The target is 5-carboxymethyl-2-hydroxymuconate isomerase from Paracoccaceae.

Target sequence: MPHIVLEHGGLDQPLHPLMQALAEAVAAHPAVPRDAVKVRAHRVDYLLLSGEPSFAHVTLRLMDTRGADQHSELADAVMEVLRRDLPETCALCVETVAIPKASFRKR

Starting minibinder sequence: GDEDEDFDEDIIDFLDRLERAGGNYGGNYRYYIRKLYAMYRYLEENPNSYPYASPESRRRILARIRRLIRRVERAERRDRRRR

A model of the two together, with the target as the first chain:
């Protein structure tokens, strides 16, 4: 399953609803089985922004067996959730990272 | 560990898991049928979304999905008859 890493700062809202919405949006993709989409959030306390009061940056970590179209489609789905659920003044970024499946280990 | 595919499962991993299940879908027949149809349509409409070793490999993956749909449908019918 994809891993969603949310880095954020300057937000006043509880983040568990956002984290749930992110997981659901990724799990809804036809190439993603629904279970076990992982999300974690990291608050950043030291920020230098270009005037924005807050930011959210999602890194979507995907196994390298997924093609470029899936990267784009999943990034779009994530950006839609961020745009919908965060203030218009929040600086938003989404990026994807390919993880080598052959060396990945979990328990 | 190596058999736990719920983490980082793509379409191929999902098909492998359903083939290994041997008809035991935990009663989730409609969910799996809908997911398999969605995956089939996605791959059919997006031929570059998954790297394939060959056009033959793509045909085989689509055929696997069709076979699995039929297997899950048959399992659902068997369960209804047992009631």
């Amino acid at each position: 399953m994809p891993h969603i890493v949310l880095e954020h700062g300057g937000l006043d809202q509880p983040l568990h609803p956002l984290m749930q919405a992110l997981a659901e949006a990724v799990a809804a993709h036809p190439a993603v089985p629904r279970d076990a989409v992982k999300v974690r959030a990291h608050r950043v306390d030291y920020l230098l922004l270009s005037g924005e009061p807050s930011f959210a940056h999602v890194t979507l970590r995907l196994m390298d067996t997924r093609g470029a179209d899936q990267h784009s489609e999943l990034a779009d789905a994530v950006m839609e959730v961020l745009r919908r659920d965060l203030p218009e003044t929040c600086a938003l970024c989404v990026e994807t990272v390919a993880i080598p499946k052959a060396s990945f280990r979990k328990r | 560990g190596d058999e736990d595919e719920d983490f980082d499962e793509d379409i191929i991993d999902f098909l492998d898991r359903l083939e290994r299940a041997g008809g035991n879908y935990g009663g989730n027949y409609r969910y799996y049928i809908r997911k398999l149809y969605a995956m089939y349509r996605y791959l059919e409409e997006n031929p570059n979304s998954y790297p394939y070793a060959s056009p033959e490999s793509r045909r085989r993956i689509l055929a696997r999905i069709r076979r699995l749909i039929r297997r899950v449908e048959r399992a659902e019918r068997r369960d209804r008859r047992r009631r």

All structures and outcomes below are computed predictions, untested by experiment.

## Candidate 1

When D8E, K35R and A38I are introduced into the starting design, the first parent, predicted binding declines. The parent's loop residue Asp8 hydrogen-bonds to the backbone of target Met1 and lies against Met1 and Met63. In binder helix 2, Lys35 rests on target Pro33 and Ala38 grazes Pro30. The larger replacements may crowd these sites, but the candidate cannot be placed reliably.

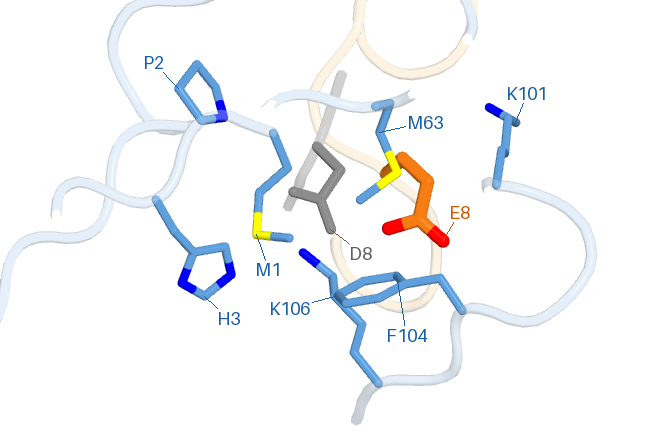
D8E near target Met1 and Met63, with the old side chain gray, the new one orange and target residues blue. Each close-up shows one of several predicted models, with close polar atoms joined by dashes; some don't hold up in repeat predictions, and the text doesn't count them.

## Candidate 2

The binder with D8Y, D13Q and Y50N is predicted to underperform the parent. The edits remove Asp8's charge, the charge that pairs Asp13 in helix 1 with target Lys101, and the loop ring, Tyr50, that lies on target Gln70. With the pose uncertain, any could be responsible.

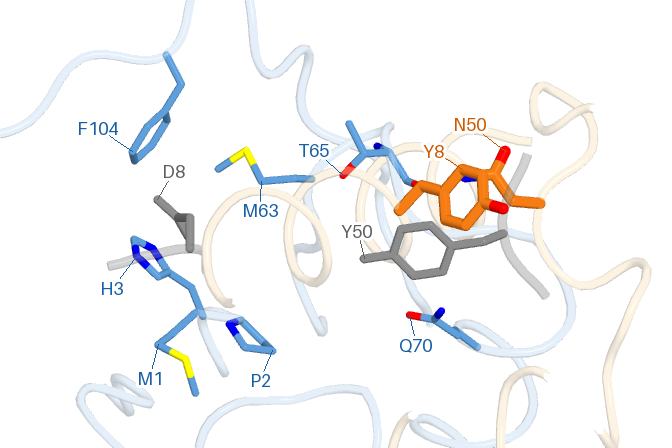
D8Y and Y50N laid onto the parent's pose, near target Met1, Met63 and Gln70.

## Candidate 3

With I11V, predicted binding gets much better. Ile11 in helix 1 sits against target Ala31, whereas valine, one carbon smaller, only brushes Ala31, Pro33 and Arg66. The pose shifts: binder Asp8 leaves target Met1 and Met63 for a backbone hydrogen bond to Thr65, while binder Glu9 and Asp10 reach target Lys106 and Ala36, respectively. The smaller side chain probably lets the binder seat more favorably. This candidate becomes the parent.

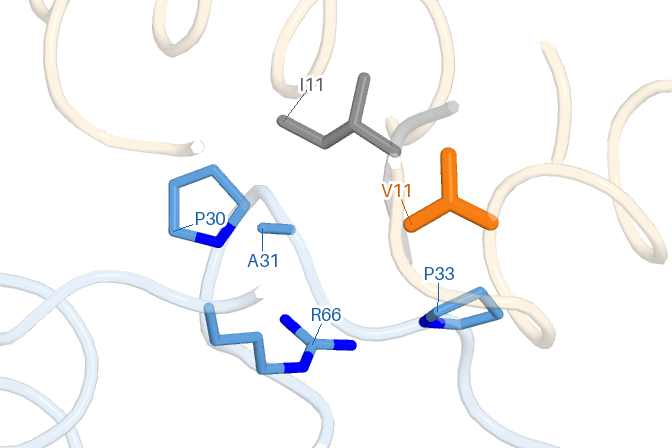
I11V beside target Ala31, Pro33 and Arg66.

## Candidate 4

With K35W, M39I and S49H applied, binding is expected to be greatly reduced, and no dependable pose emerges. The parent's Lys35 now hydrogen-bonds to the backbone of target Ala27, His29 and Val32, an arrangement suited to an ammonium group that tryptophan cannot reproduce. The edits also replace Met39, which covers target Pro33, and loop residue Ser49, whose backbone bonds to target Gly67 and Gln70.

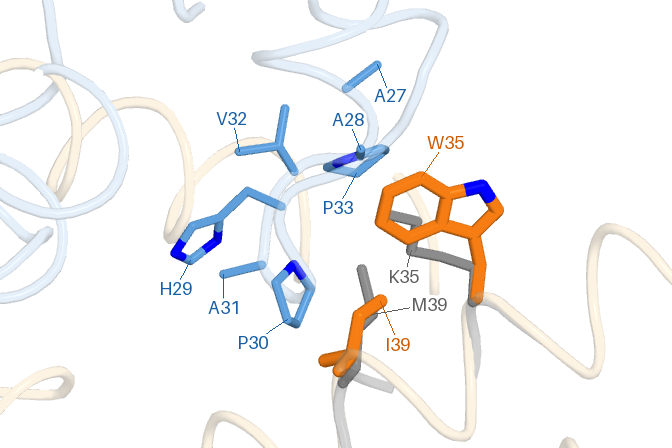
K35W and M39I laid onto the parent's pose, near target Ala27, His29, Val32 and Pro33.

## Candidate 5

D8T, E9K and D10N yield a binder predicted to grip the target far less firmly than the parent, with no clear pose. The parent's Asp8 forms a salt bridge with target Arg66, Glu9 lies against Lys106, and Asp10 meets Met1 and Ala36. Removing these negative charges and adding a positive one probably suits this basic surface poorly.

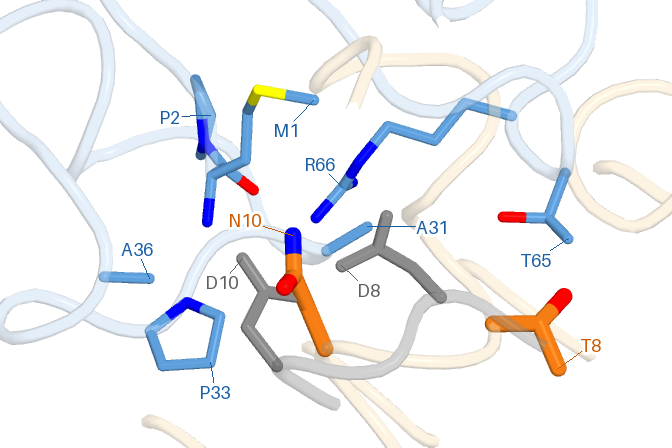
D8T and D10N laid onto the parent's pose, near target Met1, Ala36 and Arg66.

## Candidate 6

When D13M, A38L and S49K enter the parent, modelled binding declines. Binder Met13 still touches target Lys106 but cannot keep Asp13's salt bridge to it. Leu38 meets target Pro30, as alanine did. Lys49 retains serine's backbone bonds and adds contact with target Asp69 and a salt bridge to Glu73, which is not enough to rescue the combination.

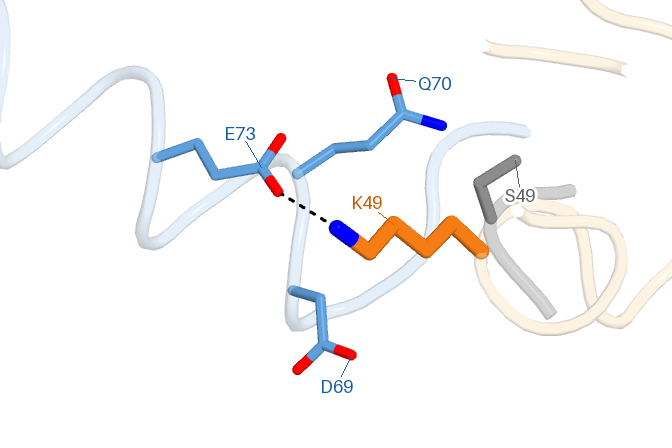
S49K beside target Asp69, Gln70 and Glu73.

## Candidate 7

The binder with E5Y, K35L and Y50H is predicted to fall far short of the parent. It adopts a different pose, with Leu35 against target Gln13. Loop residue Glu5's faint contacts with target Thr65 and Lys101 disappear, as does Tyr50's contact with Arg66. Leucine's side chain cannot donate Lys35's hydrogen bonds, a plausible cause of the displacement.

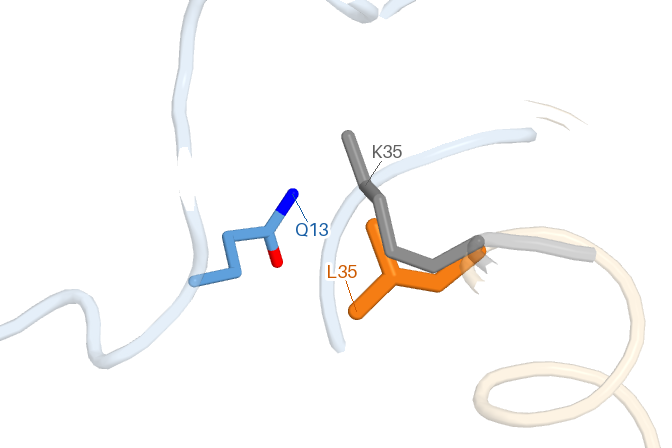
K35L near target Gln13, with the parent laid onto the new pose.

## Candidate 8

For A38W, S49T and Y50S, predicted binding gets much worse, and the placement is unreliable. Tryptophan may be too bulky where the binder's Ala38 meets target Pro30. Threonine adds a branch to the loop bonded to target Gly67 and Gln70, and serine removes the ring lying on Arg66. These effects cannot be separated.

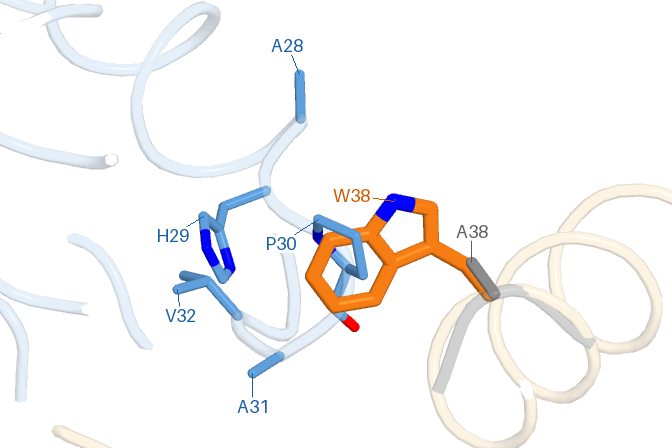
A38W laid onto the parent's pose, near target His29, Pro30 and Ala31.

## Candidate 9

With N24D, M39L and Y52F applied, binding is expected to be reduced. Binder position 24 has no lasting target contact either way. Leu39 meets target Ala31 where methionine met Pro33. Phe52, lacking tyrosine's hydroxyl, loses contact with target Thr65, and neighboring Pro51 leaves target Gly67, suggesting that this binder loop is disturbed.

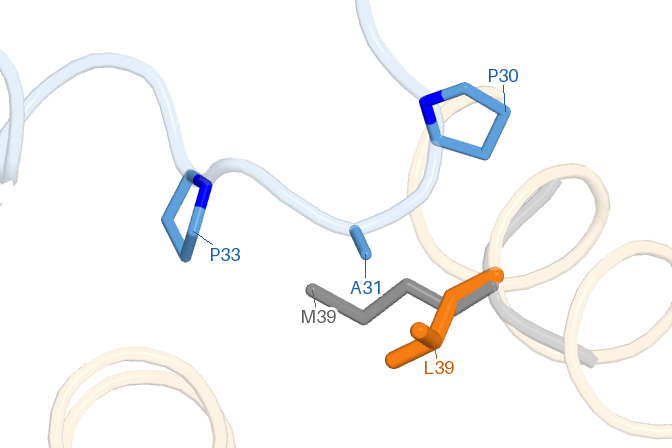
M39L beside target Ala31 and Pro33.

## Candidate 10

D8Y yields a binder predicted to hold the target much less firmly than the parent, without a trustworthy pose. The parent's Asp8 bonds through its backbone to target Thr65 and pairs with Arg66. Tyrosine is bulky and neutral, so this lone edit suggests that the site needs aspartate's small size, its charge or both.

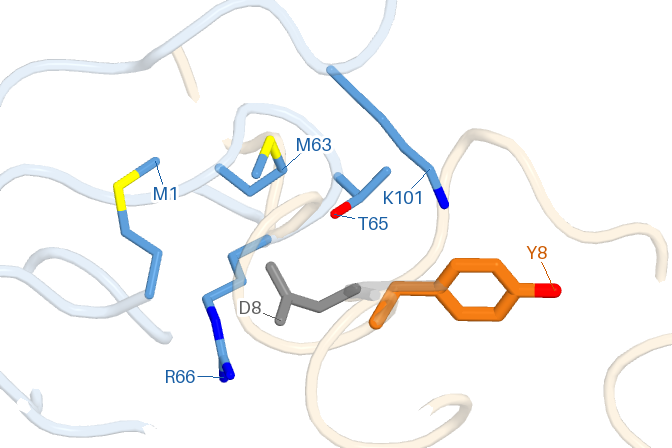
D8Y laid onto the parent's pose, near target Thr65 and Arg66.

## Candidate 11

When F7L, E9P and F14W are introduced, predicted binding holds about steady. Binder Leu7 loses Phe7's backbone hydrogen bond to target Lys101 and only skims Thr65 and Lys101. Pro9 contacts target Met63 and Lys101 instead of Lys106, and Trp14 covers Pro33 as phenylalanine did. Gains and losses may cancel, and the parent is kept.

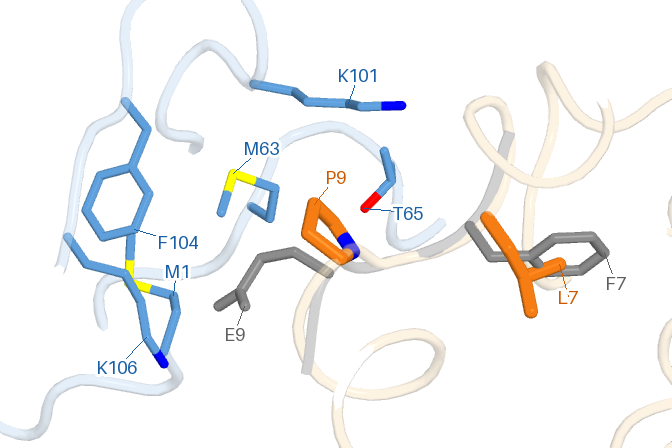
E9P and F7L near target Met63, Thr65, Lys101 and Lys106.

## Candidate 12

The binder with D16E, N28E and Y37R is predicted to outbind the parent. Binder positions 16 and 37 stay clear of the target, but loop residue Glu28 forms a salt bridge with target Arg34, where asparagine had no stable contact. Binder Tyr50 also reaches target Thr65. The new charge pair is the likeliest explanation, though it is not tested alone. All three edits are carried forward.

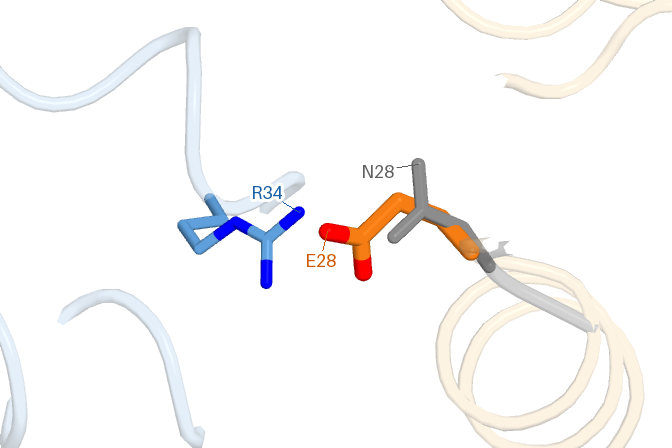
N28E beside target Arg34.

## Candidate 13

With D8Q, E9P and F14Y, predicted binding gets worse. Binder Gln8 hydrogen-bonds to target Thr65 and touches Arg66 but lacks aspartate's salt bridge, although binder Asp10 now pairs with Arg66. Pro9 trades target Lys106 for Met63, Thr65 and Lys101, while Tyr14 stays on Pro33. Binder Asp4 and Phe7 lose their backbone bonds to target Lys101. The decline is consistent with a preference for aspartate at position 8.

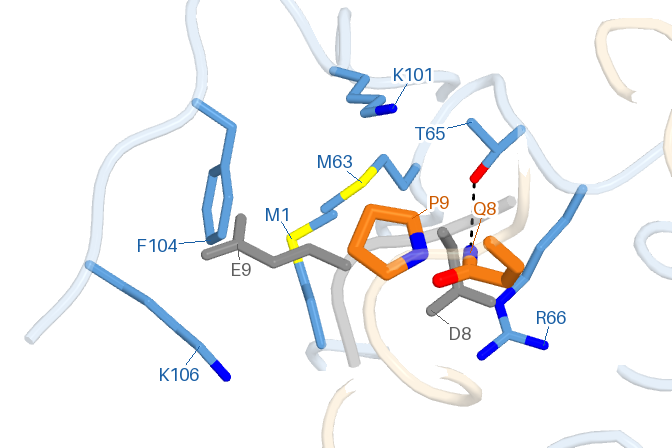
D8Q and E9P near target Met63, Thr65, Arg66 and Lys101.

## Candidate 14

With E5K, F7L and E76D applied, modelled binding is reduced. Binder Lys5 grazes target Thr65 and Lys101 as glutamate did, Leu7 keeps the backbone bond to Lys101, and position 76 in helix 3 remains out of contact. Binder Pro51 moves from target Gly67 to Thr65, but the contacts give no clear cause.

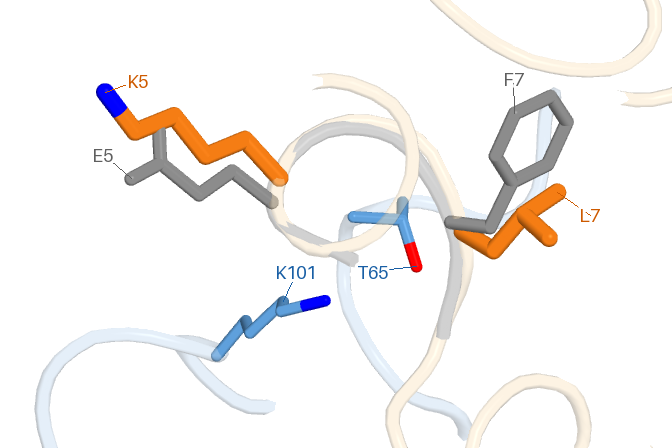
F7L and E5K near target Thr65 and Lys101.

## Candidate 15

E9N, Y29S and M39L yield a binder predicted to grip the target more firmly than the parent. Where binder Glu9 lay against target Lys106, the shorter, neutral Asn9 rests on Lys101 and hydrogen-bonds to it. Leu39 settles on target Ala31, where methionine only brushed Pro30 and Pro33, and binder position 29 makes no lasting contact. Either new interaction may help, although M39L also appears in the weaker candidate 9. This candidate becomes the parent.

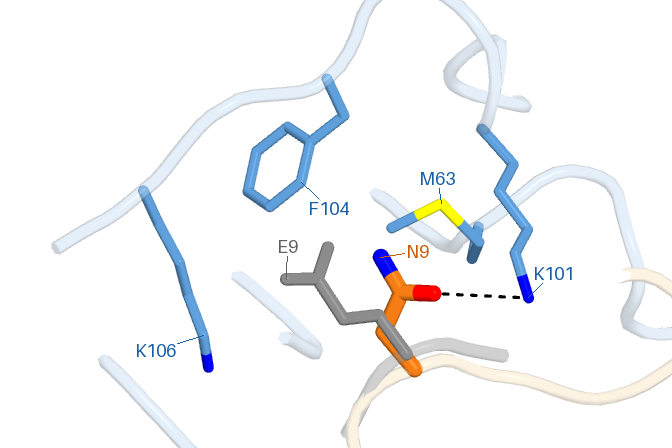
E9N near target Lys101 and Lys106.

## Candidate 16

When E5R is introduced, predicted binding is essentially unchanged. Like glutamate, binder Arg5 only skims target Thr65 and Lys101, though Asn9 no longer rests against Lys101. This peripheral position appears to tolerate a charge reversal. The edit is not retained.

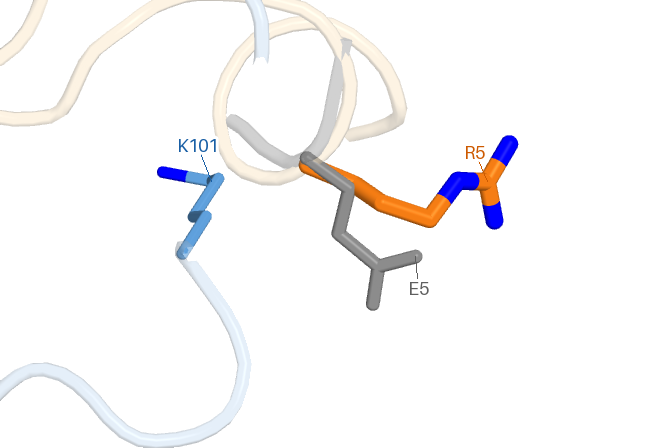
E5R near target Lys101.

## Candidate 17

The binder with P55E is expected to underperform the parent. Neither residue at this helix 3 position makes lasting target contact, yet binder Asn9 loses its hydrogen bond to target Lys101, and Pro51 slips from target Gly67 to Thr65. Proline's rigidity may help position the preceding loop.

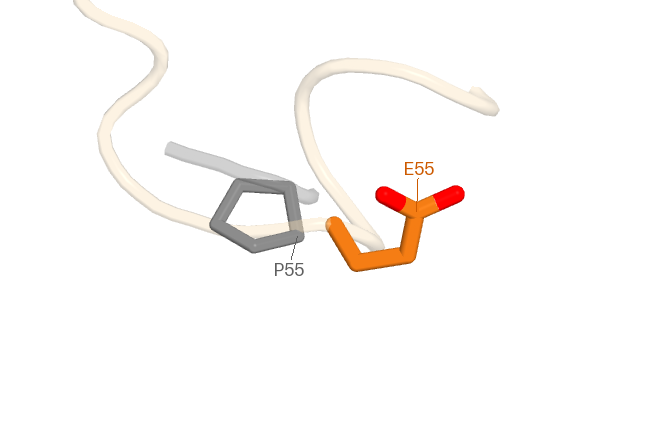
P55E, with no target residue close enough to be drawn.

## Candidate 18

For F7L, R41E and L68I, predicted binding gets worse. Binder Leu7 preserves the backbone bond to target Lys101, while positions 41 and 68 stay off the interface. Binder Pro51 again exchanges target Gly67 for Thr65. The edited residues' own contacts do not explain the decline.

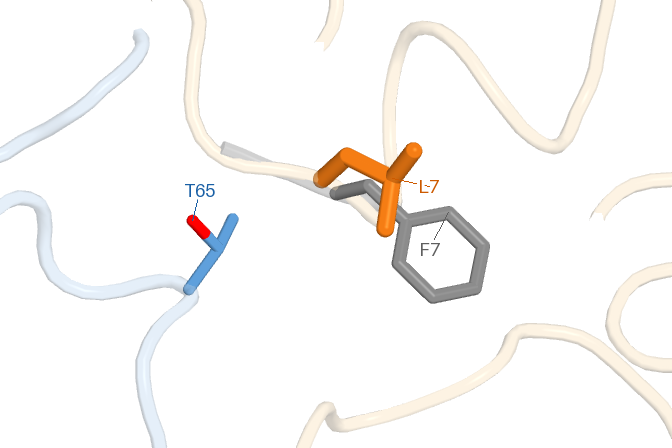
F7L near target Thr65.

## Candidate 19

With D13E applied, binding is predicted to be roughly maintained. Binder Asp13 makes only glancing contact with target Lys106, whereas the longer glutamate forms a salt bridge with it. The cost of shedding water may offset this pairing, and the parent is kept.

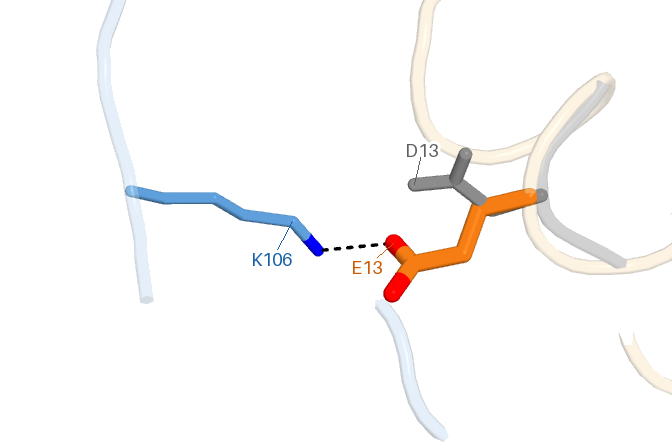
D13E beside target Lys106.

## The interface and its preferences

The best design is candidate 15, which carries E9N, I11V, D16E, N28E, Y29S, Y37R and M39L. It is predicted to bind far better than the starting design, with a confidently modelled interface.

Final sequence: GDEDEDFDNDVIDFLERLERAGGNYGGESRYYIRKLRALYRYLEENPNSYPYASPESRRRILARIRRLIRRVERAERRDRRRR

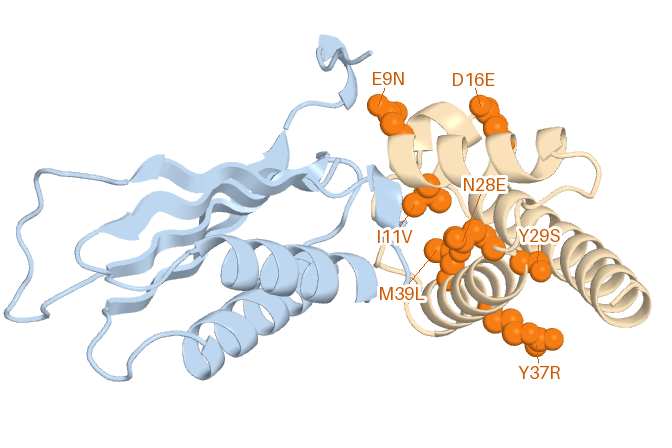
The final complex, with the target pale blue, the binder pale orange and side chains that differ from the start as orange spheres.

The predictions favor acidic residues facing the target's basic side chains: binder Asp8 at Arg66, Asp10 at Lys106 and Glu28 at Arg34. Conversely, binder Arg17 pairs with target Asp35. Target Lys101 hydrogen-bonds to binder Asn9 and the backbone of Asp4 and Phe7.

Around the target's Pro30–Pro33 loop, they favor modest nonpolar side chains at binder positions 11, 38 and 39, with valine at 11 the best-supported gain. An aromatic ring at 14 covers target Pro33, and Lys35 supplies hydrogen bonds to the backbone of target Ala27, His29 and Val32. Binder tyrosines combine broad contact with polar groups: Tyr31 bonds to the backbone of target Arg34, Tyr42 lies along His29–Ala31 and bonds to Glu73, and Tyr50 spans Thr65, Arg66 and Gln70. Binder Ser49 and Pro51 hold their loop against target Gly67.

The predictions disfavor tyrosine at binder position 8 and glutamate in place of Pro55. Replacing Asp8, Lys35, Ser49 or Tyr50, enlarging Ala38, or drawing Pro51 away from target Gly67 accompanies weaker predicted binding every time, although mostly in combination with other edits. An added salt bridge does not by itself guarantee a predicted gain.